Biochemist: The target is conoporin, from Unionidae: MDRPLAFLLGYLVVEAAFHYTLAEMTVAAIVSAAASTVSAGSTLTGTTLSNLMKNDYRVNCGIEVENWTRFILAYPVVKIAAGALSIPPGNILPSKREAMVARKTSDSATGTSGTVSWLIEGQSRRIVVMWSAPYDFNFYSNWLGVGITSRGETFNAQGNSWFYQMYYGSNSRSLGFSRSEYYWESNPVIYQDDLIQLSATMSTGHQAQVKMTVRPINASDLATPIKAILKY

The starting nanobody is: DVQLVESGGGLVQAGGSLRLSCAASGFTFRYLADYWGRQAPGKGREWVSFILGDGSYIAYASSVKGRFTISRDNAKNTLYLQMNNLKPEDTALYYCAKVLRDRRRMFTSWGQGTQVTVSS

The two are predicted to dock like this:
């Protein structure tokens, strides 16, 4: 009695698992493979984002980026609208995690805001991250934006024009993006084009931590160590 | 409530000029910035020109730089867009936007738009 019923239930469970969508399986597998293979780059060797943010400034914004693609995220450009750099960004190699830190200006009631961008090497476009980490939460909130330039738009915008566009404005032909207020929010801000998806979160406090992943749309563009785990 | 009313659109030949106006009225939240956007038929929205509330920063889309000039008359609470050397590609519904803050919440208010049509 028990054996036939247990066998039948096991068979039905296996068949139900086959209804799992291929897209959901692929993303979950990619996330798992990235978790086991993405490693600290030069900015994070022997340390953490939290440790890099340990300074005496009331307002910091640490930005950590994981590169899940086979492309180098190269030639970073920072444009500071408010504050200063504490730890500058570097290139982000495939399967590496890197960080930068911006902080408030010394002796001022002004937080930090700006943009950082990287060229997706060989793909004729830049990724762009916009942050705003205010000094005064009575009047302002943390904001995060993530965007990708149109194909062929490989140079950083003049001055702080991307900060003003991403914080106040809307998409243009040369730059597409999404933004979110991080007052109570924990959901990621997401933007994608035909090549990559950007997904990022920002913490809500004055020690703001931004964590972004750069994931390719096509699995063939995954970093080699990640593809090796997936046997792709 | 903030009300934005655009005017000054119309039909103009290529190479011509128009001056758009955006009159603001109503209940005022903390004012942060203004911009002009446009939407051509069958295309997505595009920002055109931007000015910070204190006038300290002005920007233009590359497609209009050198031809369009944004300005603001604070006494009249009116935003302007001077458009020179107009091209058929400039044909669109032009709308103004005002970026405002209610305590911590930043939001944008939009006008209905004014049509600009540039004939060859």
């Amino acid at each position: 009695m028990d054996r036939p019923l247990a066998f039948l239930l096991g068979y039905l469970v296996v068949e139900a698992a086959f209804h799992y969508t291929l897209a959901e399986m692929t993303v979950a597998a990619i996330v798992s493979a990235a978790a086991s293979t993405v490693s600290a780059g030069s900015t994070l060797t022997g340390t953490t984002l939290s440790n890099l943010m340990k300074n005496d400034y009331r307002v910091n914004c640490g930005i950590e980026v994981e590169n899940w693609t086979r492309f180098i995220l190269a030639y970073p450009v920072v444009k500071i609208a408010a504050g200063a750099l504490s730890i500058p960004p570097g290139n982000i190699l495939p399967s590496k995690r890197e960080a930068m830190v911006a902080r408030k200006t010394s002796d001022s009631a002004t937080g930090t805001s700006g943009t950082v961008s990287w060229l997706i090497e060989g793909q004729s476009r830049r990724i762009v991250v916009m942050w705003s980490a205010p000094y005064d939460f009575n009047f302002y909130s943390n904001w995060l934006g993530v965007g990708i330039t149109s194909r062929g738009e490989t140079f950083n915008a003049q001055g702080n024009s991307w900060f003003y566009q991403m914080y106040y404005g809307s998409n243009s032909r040369s730059l597409g993006f999404s933004r979110s207020e991080y007052y109570w929010e924990s959901n990621p801000v997401i933007y994608q084009d035909d090549l990559i998806q950007l997904s990022a979160t920002m913490s809500t406090g004055h020690q703001a931590q931004v964590k972004m992943t750069v994931r390719p749309i096509n699995a063939s563009d995954l970093a080699t160590p990640i593809k090796a785990i997936l046997k792709y | 409530d903030v009300q934005l009313v655009e005017s000054g659109g119309g039909l103009v030949q290529a190479g011509g000029s128009l001056r758009l106006s955006c009159a603001a009225s109503g209940f005022t939240f903390r004012y942060l910035a203004d911009y002009w956007g446009r939407q051509a038929p069958g295309k997505g929205r595009e920002w055109v020109s931007f000015i910070l509330g204190d006038g300290s920063y002005i920007a233009y889309a590359s497609s209009v730089k050198g031809r369009f000039t944004i300005s603001r008359d604070n006494a009249k609470n009116t935003l302007y867009l001077q458009m020179n050397n107009l091209k058929p590609e400039d044909t669109a519904l032009y709308y103004c936007a005002k970026v405002l803050r209610d305590r911590r919440r930043m939001f944008t208010s939009w006008g209905q738009g004014t049509q600009v049509t540039v004939s060859s």

Structural biologist: Every structure and outcome here is a computed prediction, and none is a laboratory measurement.

Biochemist: Numbering sequentially along each chain, the first substitution is L32V in CDR1, where the binder's Leu32 rests against target Tyr168. What happens?

Structural biologist: The design ranks worse than the start, with no reliable binding pose. Valine is shorter and branches nearer the backbone, so it may reach the ring less well.

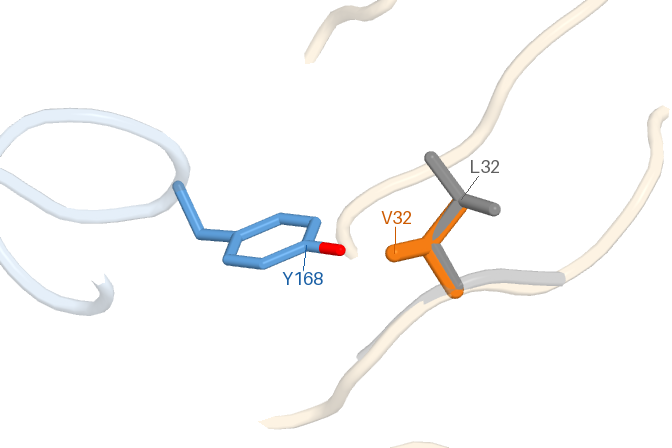
L32V is overlaid on the earlier pose near target Tyr168, with the old side chain gray, the new one orange and the target blue. The close-ups each come from a single predicted structure, whose polar contacts are dashed; the description keeps to bonds found in a majority of the models.

Biochemist: What about L32E/Y35L? Besides replacing Leu32, it changes CDR1's Tyr35, which lies against target Gly169.

Structural biologist: Predicted affinity is higher, and this becomes the parent sequence. Glu32 keeps the contact with target Tyr168 and adds a hydrogen bond to it, while Leu35 only grazes Tyr168 and Gly169. Binder Lys43 also no longer sits near the like-charged target Arg173. A carboxylate suits a tyrosine hydroxyl, but neither substitution can be credited alone.

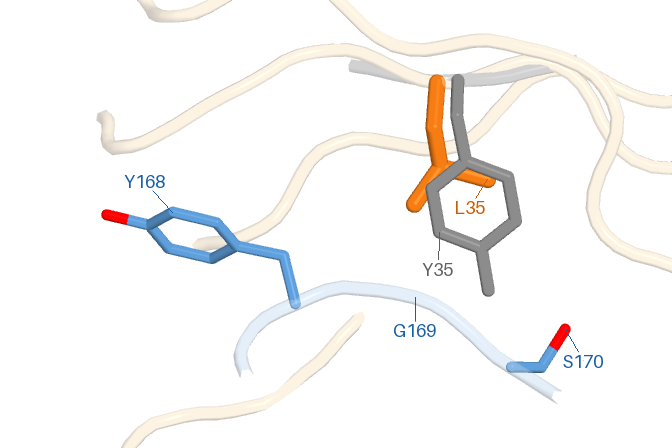
Y35L is shown with target Tyr168, Gly169 and Ser170.

Biochemist: Arg30 in CDR1 hydrogen-bonds to target Tyr140. How does R30K fare?

Structural biologist: It ranks far lower, and the nanobody cannot be placed with confidence. Lysine keeps the positive charge, so charge alone seems insufficient here.

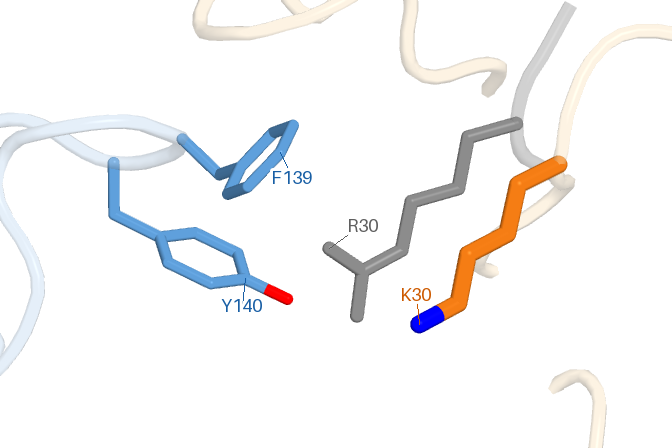
R30K is overlaid on the earlier pose beside target Phe139 and Tyr140.

Biochemist: And E32M, replacing the glutamate that touches and hydrogen-bonds to target Tyr168?

Structural biologist: That is predicted to diminish binding sharply, and the pose is uncertain. Methionine has similar reach but no carboxylate, which suggests that the polar interaction matters in this parent sequence.

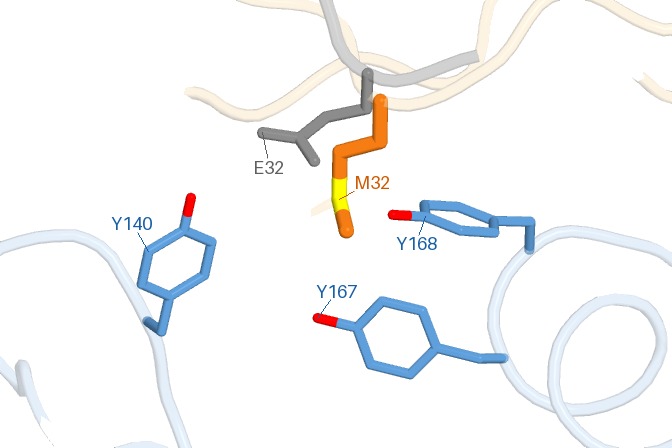
E32M is overlaid on the earlier pose with target Tyr140, Tyr167 and Tyr168.

Biochemist: E32D/Y57M changes that glutamate along with CDR2's Tyr57, which hydrogen-bonds to the target backbone at Asn160 and Ser161 and leans on Tyr164. What follows?

Structural biologist: It underperforms badly in silico, without a dependable pose. Aspartate may be too short to reach target Tyr168, and methionine lacks tyrosine's ring and hydroxyl, but their effects cannot be separated.

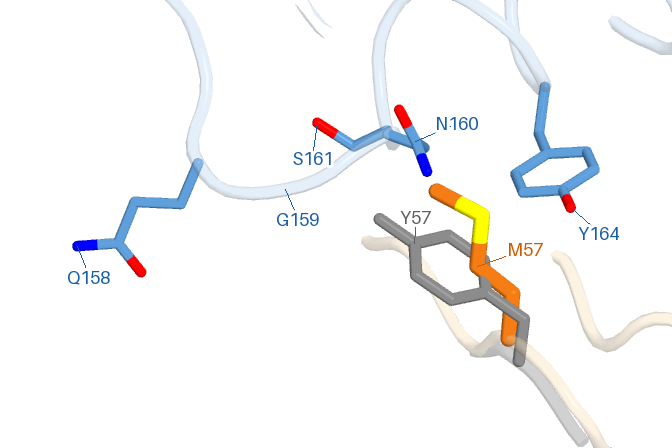
Y57M is overlaid on the earlier pose near target Asn160, Ser161 and Tyr164.

Biochemist: What does R30Y/T108M do? Arg30 bonds to target Tyr140, while Thr108 in CDR3 just brushes target Tyr168.

Structural biologist: The design ranks much worse. No trustworthy pose emerges to show whether either new side chain fits, so the cause could be one or both.

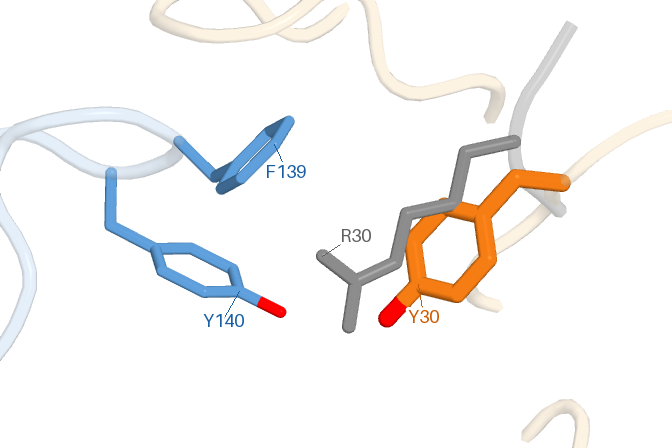
R30Y is overlaid on the earlier pose beside target Phe139 and Tyr140.

Biochemist: Arg103 in CDR3 makes only glancing contact with target Phe139. What about R103Q?

Structural biologist: Predicted affinity is far lower, and the placement is unreliable. So slight a contact does not explain the loss.

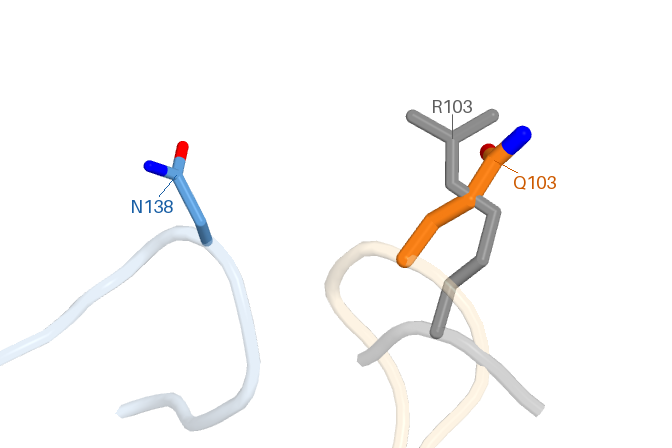
R103Q is shown with target Asn138.

Biochemist: R30I puts a branched hydrocarbon where arginine bonds to target Tyr140. How does it compare?

Structural biologist: It ranks about level, so the parent sequence keeps Arg30. Ile30 makes no lasting contact, and binder Ala33 loses touch with target Tyr168. Meanwhile, binder Arg104 gains contact with target Phe137 and a hydrogen bond to the Tyr140 backbone, which may compensate. The Arg30 bond thus seems dispensable, leaving the lysine result unexplained.

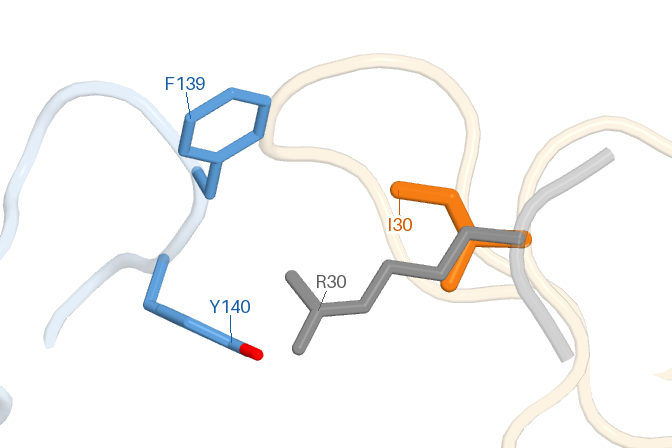
R30I is shown with target Phe139 and Tyr140.

Biochemist: And I58T, at a CDR2 position with no consistent target contact?

Structural biologist: It ranks better and is carried forward. Thr58 makes no consistent contact either, so the interface offers no explanation. A smaller, more polar side chain might suit the nanobody's own surface.

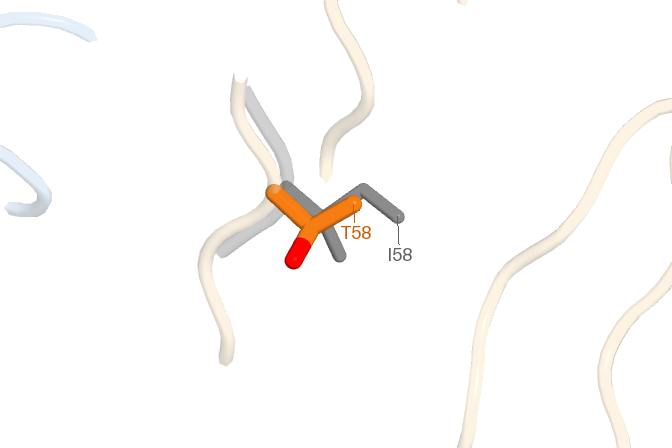
I58T is shown with no target residue close enough to draw.

Biochemist: Phe50 in CDR2 sits against target Tyr164 and Tyr168. What happens with F50V?

Structural biologist: It is predicted to boost binding greatly and joins the parent sequence. Val50 hardly reaches Tyr164, but binder Leu35 now settles against Tyr168. Removing the bulky ring may let the surrounding side chains fit more closely around these tyrosines.

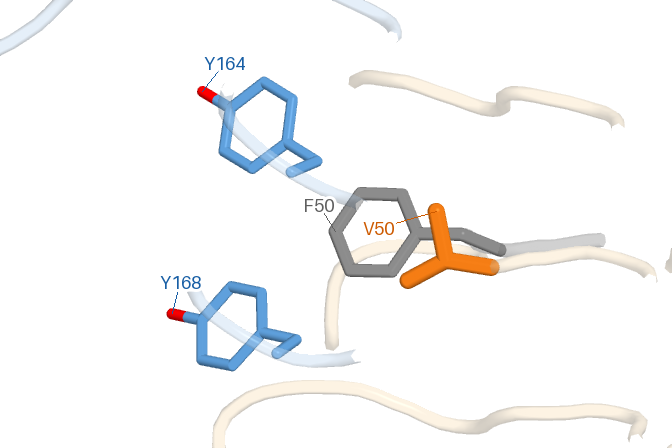
F50V is shown with target Tyr164 and Tyr168.

Biochemist: In this parent sequence, CDR3's Arg104 contacts target Phe139 and Tyr183, hydrogen-bonding to the latter. How does R104W do?

Structural biologist: It ranks far worse and yields no convincing pose. A rigid, neutral indole probably cannot reproduce arginine's flexible reach and hydrogen bonding among these rings.

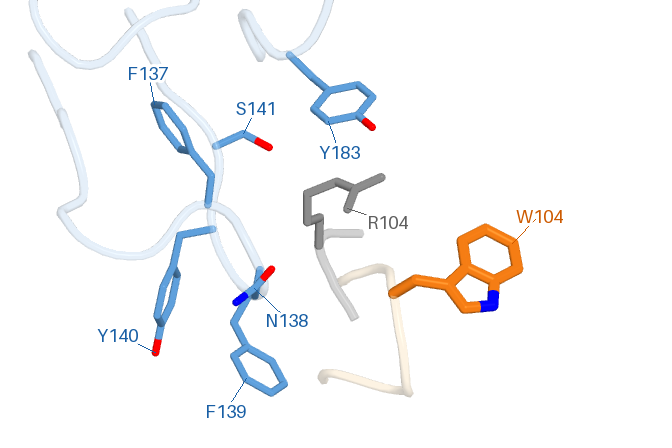
R104W is overlaid on the earlier pose with target Phe137 through Ser141 and Tyr183.

Biochemist: Met106 in CDR3 nestles against target Trp143, Tyr167 and Tyr168. What about M106L?

Structural biologist: Predicted affinity is lower. Leu106 retains only the Tyr167 contact. Both residues are hydrophobic, so shape is the likely difference, with methionine's longer, unbranched chain fitting between the aromatic rings.

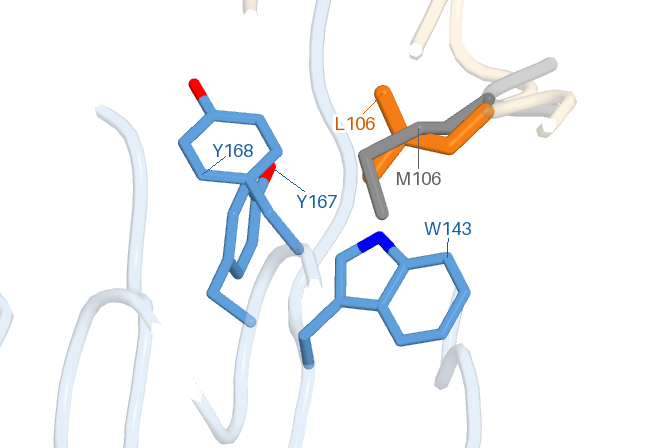
M106L is shown with target Trp143, Tyr167 and Tyr168.

Biochemist: Arg101, also in CDR3, lies against target Tyr140 and hydrogen-bonds to Tyr167 and the Phe139 backbone. What does R101N do?

Structural biologist: It underperforms the parent sequence in silico. Asn101 keeps the backbone bond but loses both tyrosines, presumably because it is too short to span them. Binder Glu32 gains a hydrogen bond to target Tyr140, while binder Arg104 loses contact with target Phe139.

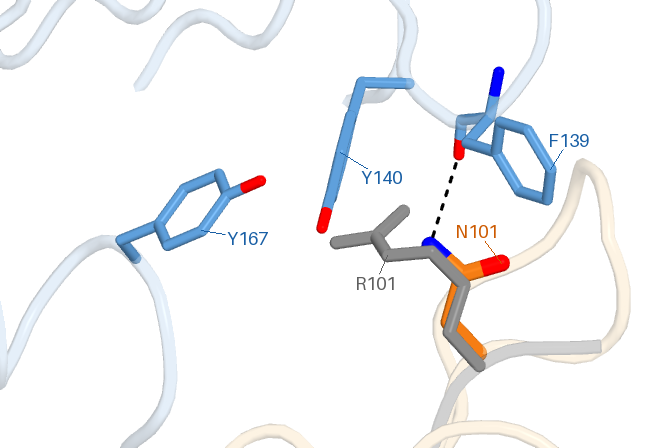
R101N is shown with target Phe139, Tyr140 and Tyr167.

Biochemist: And R103L, at the arginine that skims target Phe139?

Structural biologist: It is predicted to diminish binding severely, leaving the pose unresolved. Both glutamine and leucine remove the charge, so Arg103 may help through electrostatics or by shaping CDR3, though its contacts establish neither.

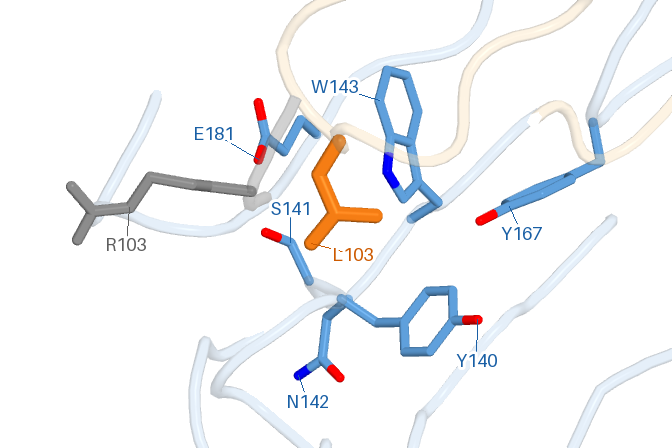
R103L is overlaid on the earlier pose near target Tyr140, Trp143, Tyr167 and Glu181.

Biochemist: Binder Tyr57 now touches target Asn160 and Tyr164 and bonds to the Asn160 backbone. How does Y57E rank?

Structural biologist: It ranks about the same, so Tyr57 stays. Glu57 keeps only the Tyr164 contact, and binder Ala59 now meets that ring too, perhaps offsetting the loss. In CDR1, Arg30 shifts its hydrogen bond from target Tyr140 to the Phe139 backbone, and Glu32 stops packing against target Tyr168.

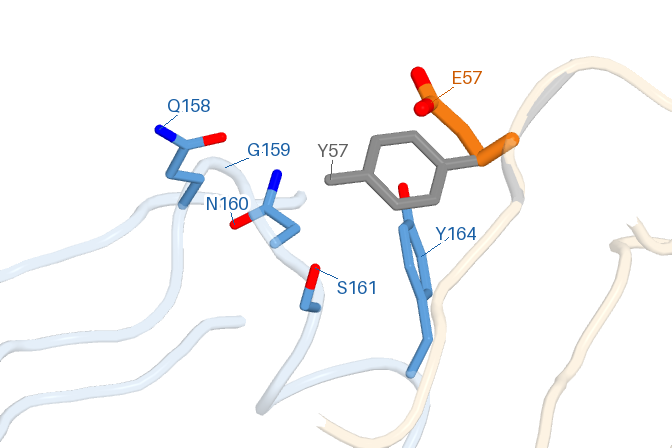
Y57E is shown with target Asn160, Ser161 and Tyr164.

Biochemist: What about V99W/M106V in CDR3? Val99 touches target Tyr168, and Met106 spans target Trp143, Tyr167 and Tyr168.

Structural biologist: The design ranks much lower, with no credible placement. Tryptophan may crowd Tyr168 and valine may fall short of the aromatic cluster, but either could be responsible.

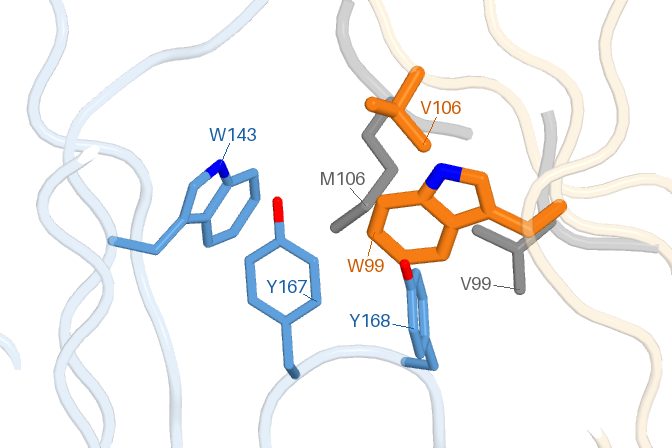
V99W/M106V is overlaid on the earlier pose with target Trp143, Tyr167 and Tyr168.

Biochemist: Which design is best overall?

Structural biologist: The one carrying L32E/Y35L/F50V/I58T, which ranks far better than the start and has a confidently predicted interface. Its sequence is: DVQLVESGGGLVQAGGSLRLSCAASGFTFRYEADLWGRQAPGKGREWVSVILGDGSYTAYASSVKGRFTISRDNAKNTLYLQMNNLKPEDTALYYCAKVLRDRRRMFTSWGQGTQVTVSS

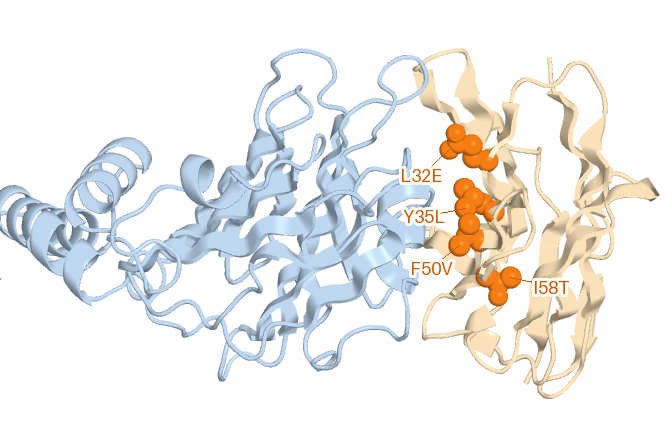
The whole final complex shows the target in pale blue and the binder in pale orange, with the substituted side chains as orange spheres.

Biochemist: So what does this target want from a binder?

Structural biologist: The predictions favor a close fit around its aromatic residues. Target Tyr168 is surrounded by the binder's modestly sized hydrophobic Ala33, Leu35, Leu52 and Val99, with Glu32 supplying a hydrogen bond. Nearby, valine is preferred to phenylalanine at binder position 50, and flexible Met106 reaches target Trp143, Tyr167 and Tyr168 together.

They also favor long hydrogen-bond donors in CDR3, where Arg101 and Arg104 engage target Phe139, Tyr140, Tyr167 and Tyr183. Binder Arg103 and Thr58 are preferred despite little or no contact. In the framework, Glu46 forms a salt bridge with target Arg173 and Trp47 lies against target Gln165, Gly169 and Ser170, though no substitution tests either.

The changes to avoid are shortening Arg101, introducing a branched side chain at 106, neutralizing Arg103, and placing tryptophan at 104 or valine or methionine at 32. Binder position 57 tolerates glutamate, and position 30 tolerates isoleucine but not lysine, so chemical similarity alone is a poor guide to predicted binding.